The starting design was an antibody Fv directed at Rpo4, a DNA-directed RNA polymerase subunit from TACK group archaea. All structures and binding effects here were computed, and none was measured.

Target: MPKKIVECKEATISAVKEFLEKLKESVELSPMQRVTLDYASKLAKLPSEKAEALVSKLVEEFKLSRFTAVQIANILPQTIEELRTLLVVEGRIFLTSELEKMLSIIKEFSE

Starting design: VH: QVQLVQSGAEVKKPGASVKVSCKASGYTYDYLAIHWVRQAPGQGLEWMGRIKFDNGDTKYAPRLQDRVTMTRDTSTSTVYMELSSLRSEDTAVYYCARRDLDLRIYWGQGTTVTVSS VL: DVVMTQSPLSLPVTLGQPASISCKSSQSYLHSDGIASLNWFQQRPGQSPRRLIYWTKFLISGVPDRFSGSGSGTDFTLKISRVEAEDVGVYYCMQRIQGLRTFGQGTRLEIK

H: and L: mark the binder's heavy and light chains, and unprefixed residues belong to the target. Numbering runs sequentially along each chain rather than following an antibody scheme.

The light chain lay along the target's last helix, with L:Tyr54, L:Trp55 and L:Phe58 covering the stretch from Glu100 to Glu108. Salt bridges surrounded these rings: L:Lys57 to Glu100, L:Asp33 to Lys107, L:Arg51 to Glu108, and both L:Arg96 and L:Arg101 to the terminal Glu111. The heavy chain covered a neighbouring patch of Pro47, Glu49, Lys50 and Ala53, while H:Leu103 reached Glu108 and Phe109. Each candidate was made from, and compared with, the best design so far, called the parent.

## Candidate 1: H:Y31W, L:D33I, L:F58R

The binder bearing H:Y31W, L:D33I and L:F58R was predicted to underperform the parent. In the parent, H:Tyr31 rested on Pro47, Glu49 and Lys50, L:Asp33 touched Leu103 and paired with Lys107, and L:Phe58 covered Glu100, Lys101 and Ser104. The candidate could not be placed reliably, so its contacts were unknown. Losing a salt bridge and an aromatic contact was plausibly costly, but no single change could be blamed.

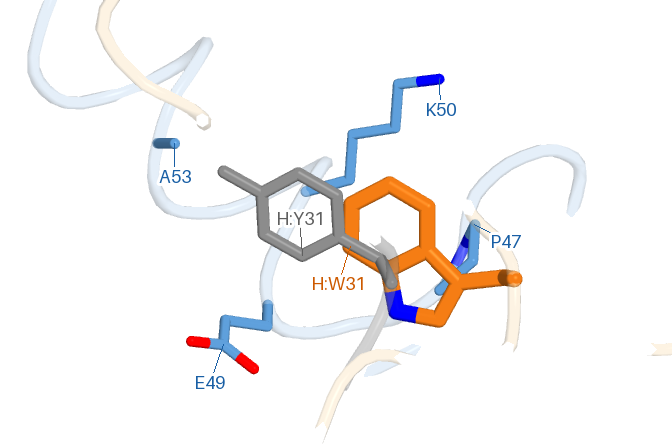
H:Y31W, with the old side chain in gray, the new one in orange, and target residues Pro47, Glu49, Lys50 and Ala53 in blue. Throughout, dashed lines are the polar contacts of just the one model drawn; the description keeps to bonds found in a majority of the models.

## Candidate 2: L:F58Y

For L:F58Y, the computed verdict on binding was unfavorable. In CDR-L2, L:Phe58 had lain against Glu100, Lys101 and Ser104, and the tyrosine version gave no trustworthy complex. Tyrosine adds only a hydroxyl, so this spot may have had little tolerance for extra length or polarity.

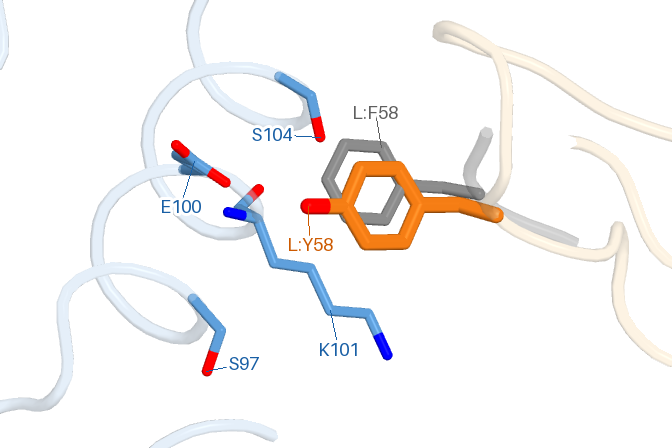
L:F58Y beside target Ser97, Glu100, Lys101 and Ser104.

## Candidate 3: L:H31D

With L:H31D on the binder, predicted affinity increased relative to the parent. The CDR-L1 histidine had only grazed Lys107, whereas aspartate formed a salt bridge with it. Giving the lysine an opposite charge probably explained the gain in this background, and the change was carried forward.

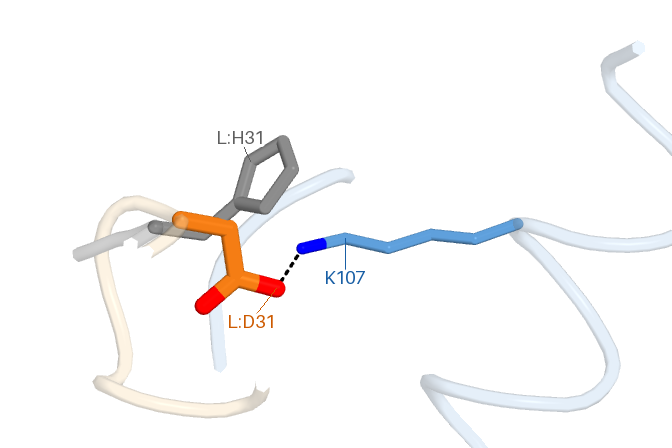
L:H31D beside target Lys107.

## Candidate 4: H:L32V, H:R99Q, H:L103V

Together, H:L32V, H:R99Q and H:L103V were expected to lower affinity. In the parent, H:Leu32 touched Lys50 and H:Leu103 touched Glu108. H:Arg99, although near the positive Lys50, held Glu108 through a salt bridge and a hydrogen bond to its backbone. No dependable arrangement emerged for the candidate. Shorter valines and an uncharged glutamine might have loosened this region, but their effects could not be separated.

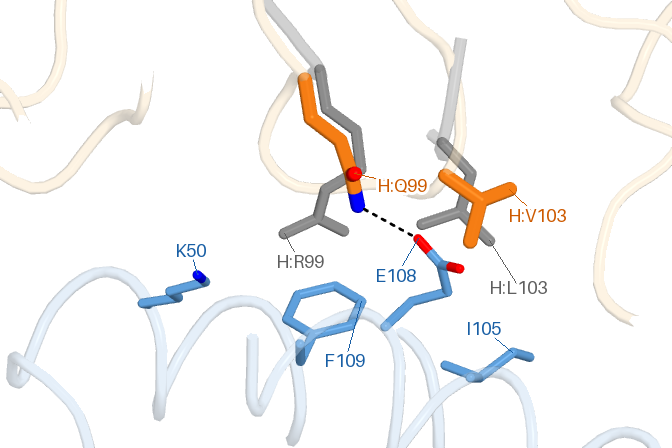
H:R99Q and H:L103V with target Lys50, Ile105, Glu108 and Phe109.

## Candidate 5: L:Y54N

For L:Y54N, modelled binding was lower. This framework tyrosine had pressed against Ser104 and Glu108. Asparagine offered a hydrogen bond to Glu108 instead, and neighbouring L:Trp55 lost both its hydrogen bond and its packing with that glutamate. The ring seemed to provide contact surface and support the tryptophan, which a small amide could not do.

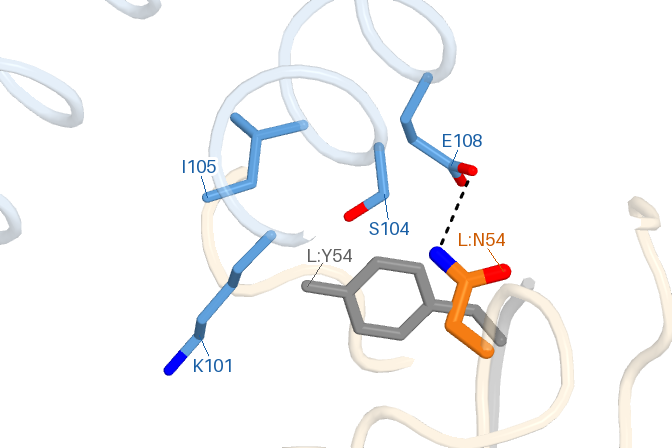
L:Y54N with target Lys101, Ser104, Ile105 and Glu108.

## Candidate 6: L:S37D

Per the model, binding moved upward after L:S37D, and this candidate became the parent. The CDR-L1 serine had made no lasting target contact, and the aspartate sat near Glu108, where like charges should repel. Elsewhere, L:Asp33 regained contact with Leu103, so the loop may have settled differently, but the aspartate's own contacts did not explain the gain.

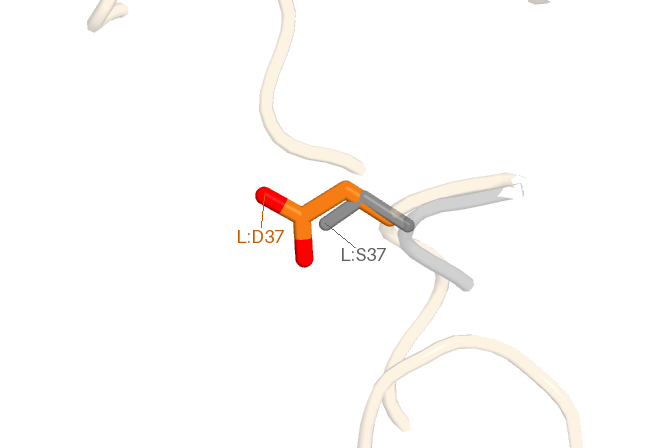
L:S37D, with no target residue near enough to be drawn.

## Candidate 7: H:A33I

The binder bearing H:A33I outperformed the parent in the prediction, and the change was kept. Alanine in CDR-H1 had no consistent contact with the target, while the larger isoleucine reached Glu111. That added packing apparently outweighed the accompanying loss of the salt bridge between L:Asp33 and Lys107.

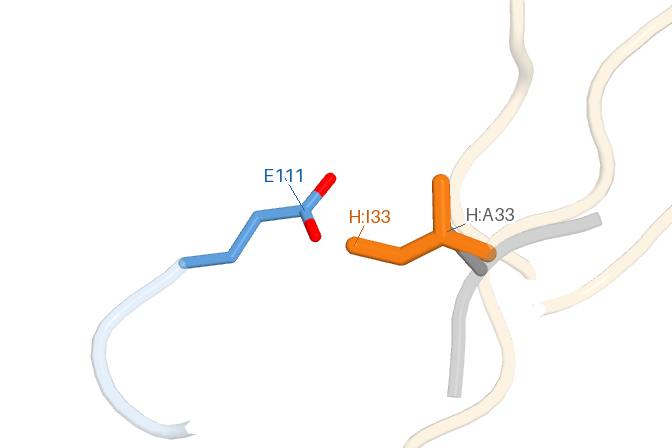
H:A33I beside target Glu111.

## Candidate 8: L:D31H

On the reversion L:D31H, the computed verdict was neutral. The salt bridge to Lys107 became a hydrogen bond from histidine. That was a more definite contact than histidine had made before candidate 3, which may explain why aspartate's advantage did not show in this background. The parent kept aspartate.

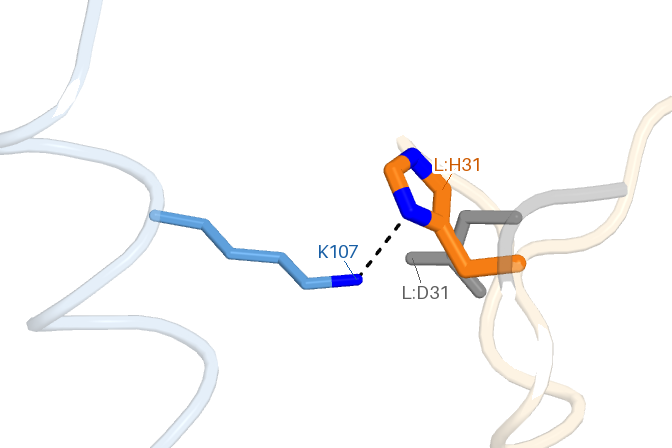
L:D31H beside target Lys107.

## Candidate 9: L:F58D

With L:F58D, predicted affinity fell far below the parent's. The ring's packing across Glu100, Lys101 and Ser104 gave way to a salt bridge with Lys101 and a close approach to the like-charged Glu61. The whole binder shifted: L:Tyr54 left Ser104 and Glu108, and L:Asp33 left Thr79. New contacts from H:Tyr31 to Lys45 and Leu46, and from H:Ile33 to Ser110, did not compensate. Together with the tyrosine result, this suggested that a nonpolar ring here seated the light chain on the helix.

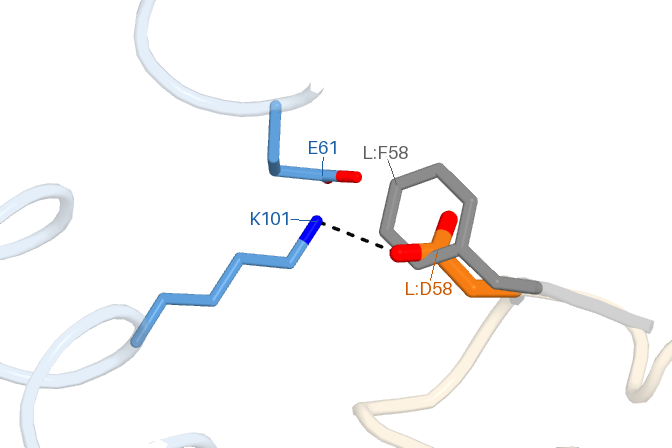
L:F58D with target Glu61 and Lys101, the old binder overlaid on the new pose.

## Candidate 10: H:Y27S

H:Y27S was expected to leave affinity intact. The CDR-H1 tyrosine had merely brushed Glu49, and serine made no persistent contact. A ring at the edge of the interface probably had little to contribute. The parent stayed as it was.

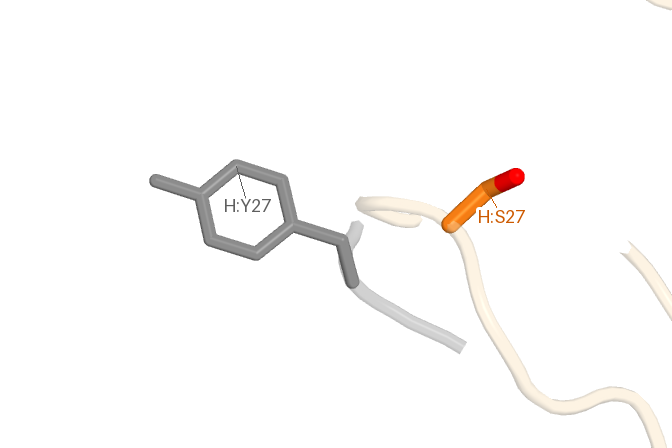
H:Y27S, with the old binder overlaid on the new pose and no target residue close enough to draw.

## Candidate 11: H:R99H

For H:R99H, modelled binding held steady, and the change was not kept. The CDR-H3 arginine had packed against and formed salt bridges with Glu108 and Glu111, besides hydrogen bonding to the Glu108 backbone. Histidine only skimmed Glu108. Relief of repulsion from Lys50 may have offset the loss, but the contacts alone would have suggested a drop.

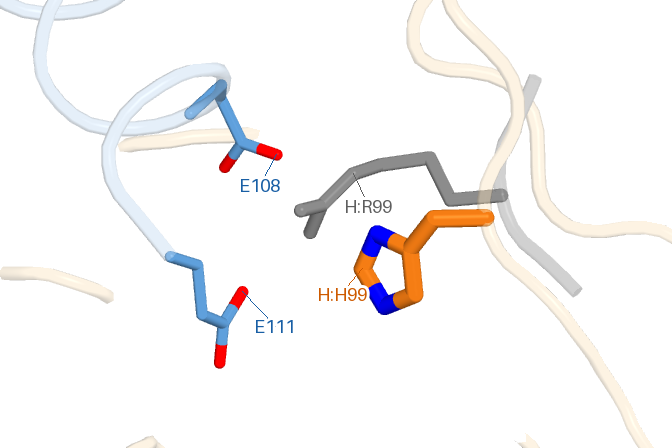
H:R99H with target Glu108 and Glu111.

## Candidate 12: H:D30T

Per the model, binding moved neither up nor down after H:D30T. The CDR-H1 aspartate had made only glancing contact with Pro47, and threonine had no regular partner. With no salt bridge at stake, the charge appeared dispensable. The parent was retained.

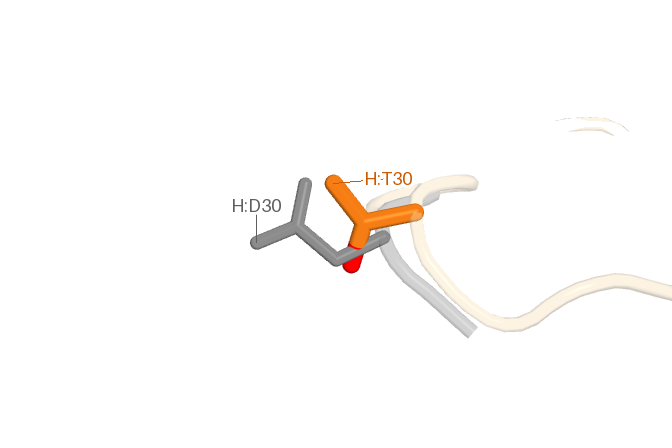
H:D30T, with no target residue within drawing range.

## Candidate 13: H:D30A, H:Y31A, H:R99E

The binder bearing H:D30A, H:Y31A and H:R99E was predicted to underperform the parent by a wide margin, and its placement was uncertain. H:Asp30 had been peripheral, but alanine at H:31 removed the ring that covered Pro47, Glu49 and Lys50. Glutamate at H:99 put an acid where arginine had paired with Glu108 and Glu111. Lost packing and charge repulsion were both reasonable suspects, though neither was tested alone.

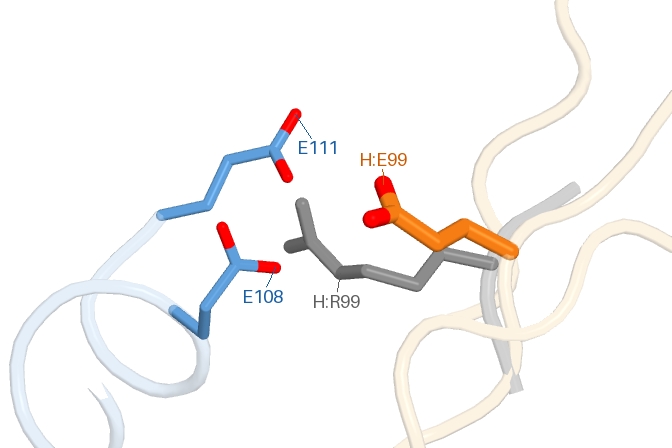
H:R99E with target Glu108 and Glu111, the candidate overlaid on the parent's pose.

## Candidate 14: H:T28Q, L:D37R, L:R96L

Taking H:T28Q, L:D37R and L:R96L together, the computed verdict was unfavorable. Glutamine lost the contact H:Thr28 had made with Glu49, leucine gave up the salt bridge from L:Arg96 to Glu111, and L:Asp33 came away from Thr79. The new L:Arg37 did pair with Glu108 and Glu111, so attractive new salt bridges were no guarantee of a better design overall.

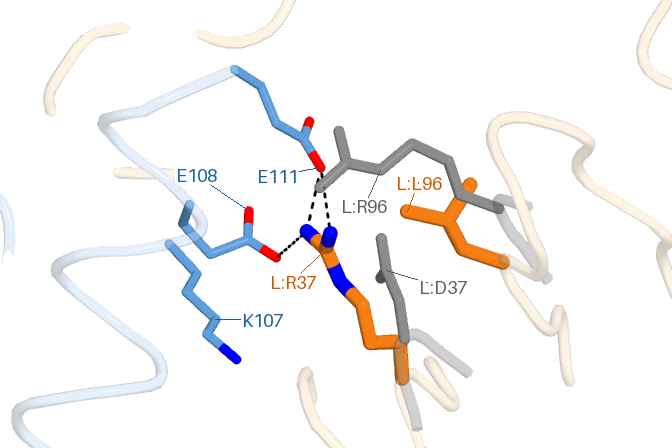
L:D37R and L:R96L with target Lys107, Glu108 and Glu111.

## Candidate 15: H:L32Y, L:I35L, L:R101Y

With H:L32Y, L:I35L and L:R101Y, predicted affinity rose above the parent's, and all three were carried forward. Neither residue at H:32 made sustained target contact, and leucine at L:35 lay against Glu100 as isoleucine had. In CDR-L3, tyrosine at L:101 replaced a salt bridge to Glu111 with a faint touch. These contacts did not account for the gain, and no one change could take the credit.

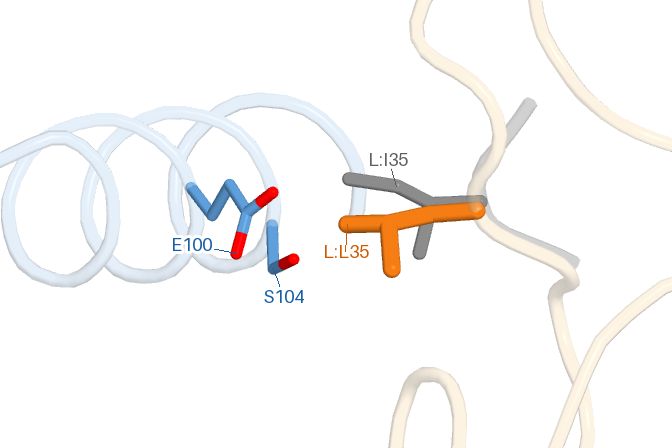
L:I35L with target Glu100 and Ser104.

## Candidate 16: H:L101Y, L:S32R, L:R96V

H:L101Y, L:S32R and L:R96V were together expected to leave affinity about the same. At H:101 in CDR-H3, tyrosine kept the contact with Ala53 and traded Lys50 for Phe109. L:Arg32 settled against Thr79, which serine had hardly reached. However, valine at L:96 lost Glu111 altogether, H:Arg99 stopped packing against Glu111, and L:Tyr54 stopped packing against Glu108. Gains and losses may have cancelled, and the parent stood.

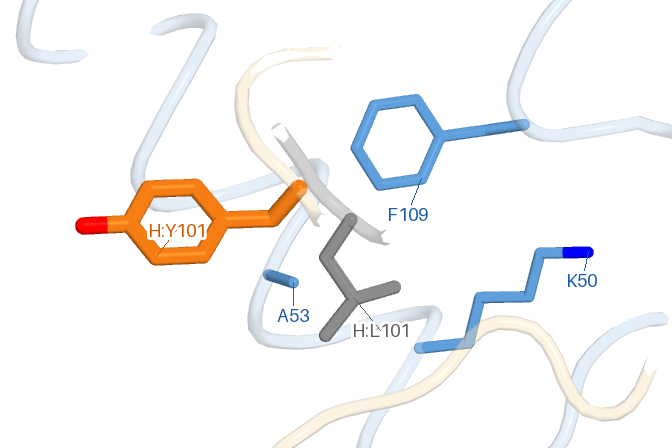
H:L101Y with target Lys50, Ala53 and Phe109.

## Candidate 17: H:Y31H, H:L101Y, L:D37S

For H:Y31H, H:L101Y and L:D37S, modelled binding was steady, so none was kept. Histidine preserved the contact with Pro47, and H:Tyr101 added Glu49 and Phe109 to leucine's Lys50 and Ala53. Serine at L:37 removed the like charge near Glu108. Elsewhere, H:Leu103 gained Lys57 and H:Arg99 lost its packing with Glu111. Because aspartate had earlier beaten serine at L:37, the broader tyrosine contact might have masked a cost of that reversion.

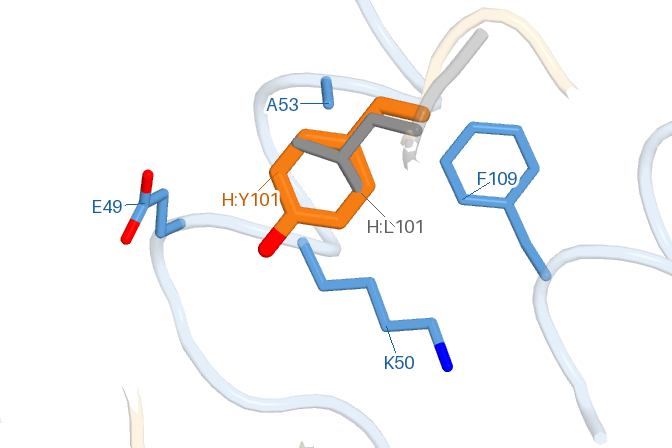
H:L101Y with target Glu49, Lys50, Ala53 and Phe109.

## The final design

Candidate 15 was the best overall, with predicted binding far better than the start's. It carried H:L32Y, H:A33I, L:H31D, L:I35L, L:S37D and L:R101Y, and its interface was modelled with confidence.

Final design: VH: QVQLVQSGAEVKKPGASVKVSCKASGYTYDYYIIHWVRQAPGQGLEWMGRIKFDNGDTKYAPRLQDRVTMTRDTSTSTVYMELSSLRSEDTAVYYCARRDLDLRIYWGQGTTVTVSS VL: DVVMTQSPLSLPVTLGQPASISCKSSQSYLDSDGLADLNWFQQRPGQSPRRLIYWTKFLISGVPDRFSGSGSGTDFTLKISRVEAEDVGVYYCMQRIQGLYTFGQGTRLEIK

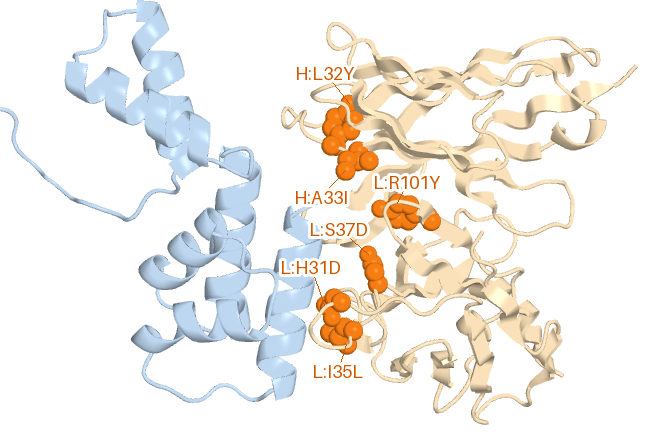
The final complex, with the target in pale blue, the binder in pale orange, and side chains that differ from the start as orange spheres.

## What the predictions favored

Above all, the predictions favored an aromatic surface against the target's last helix, formed by L:Tyr54, L:Trp55 and L:Phe58. Asparagine at L:54 and even tyrosine at L:58 were disfavored, and aspartate at L:58 strongly so. Around this core sat complementary charges: L:Lys57 for Glu100, L:Arg51 and H:Arg99 for Glu108, and L:Arg96 for Glu111. L:Trp55, L:Lys57 and L:Arg51 were never varied, so the case for them rested on contacts alone.

The predictions also favored isoleucine over alanine at H:33 to reach Glu111, and a polar partner for Lys107 at L:31, where aspartate was at least as good as histidine. Aspartate at L:37 and the combination of H:Tyr32, L:Leu35 and L:Tyr101 helped for reasons the contacts did not reveal. H:27 and H:30 tolerated small polar residues, and H:99 accepted histidine.

The main thing to avoid was trading the light chain's aromatic packing for a hydrogen bond or salt bridge. On weaker evidence from combined changes, the predictions also argued against placing an acid at H:99 while removing the ring at H:31.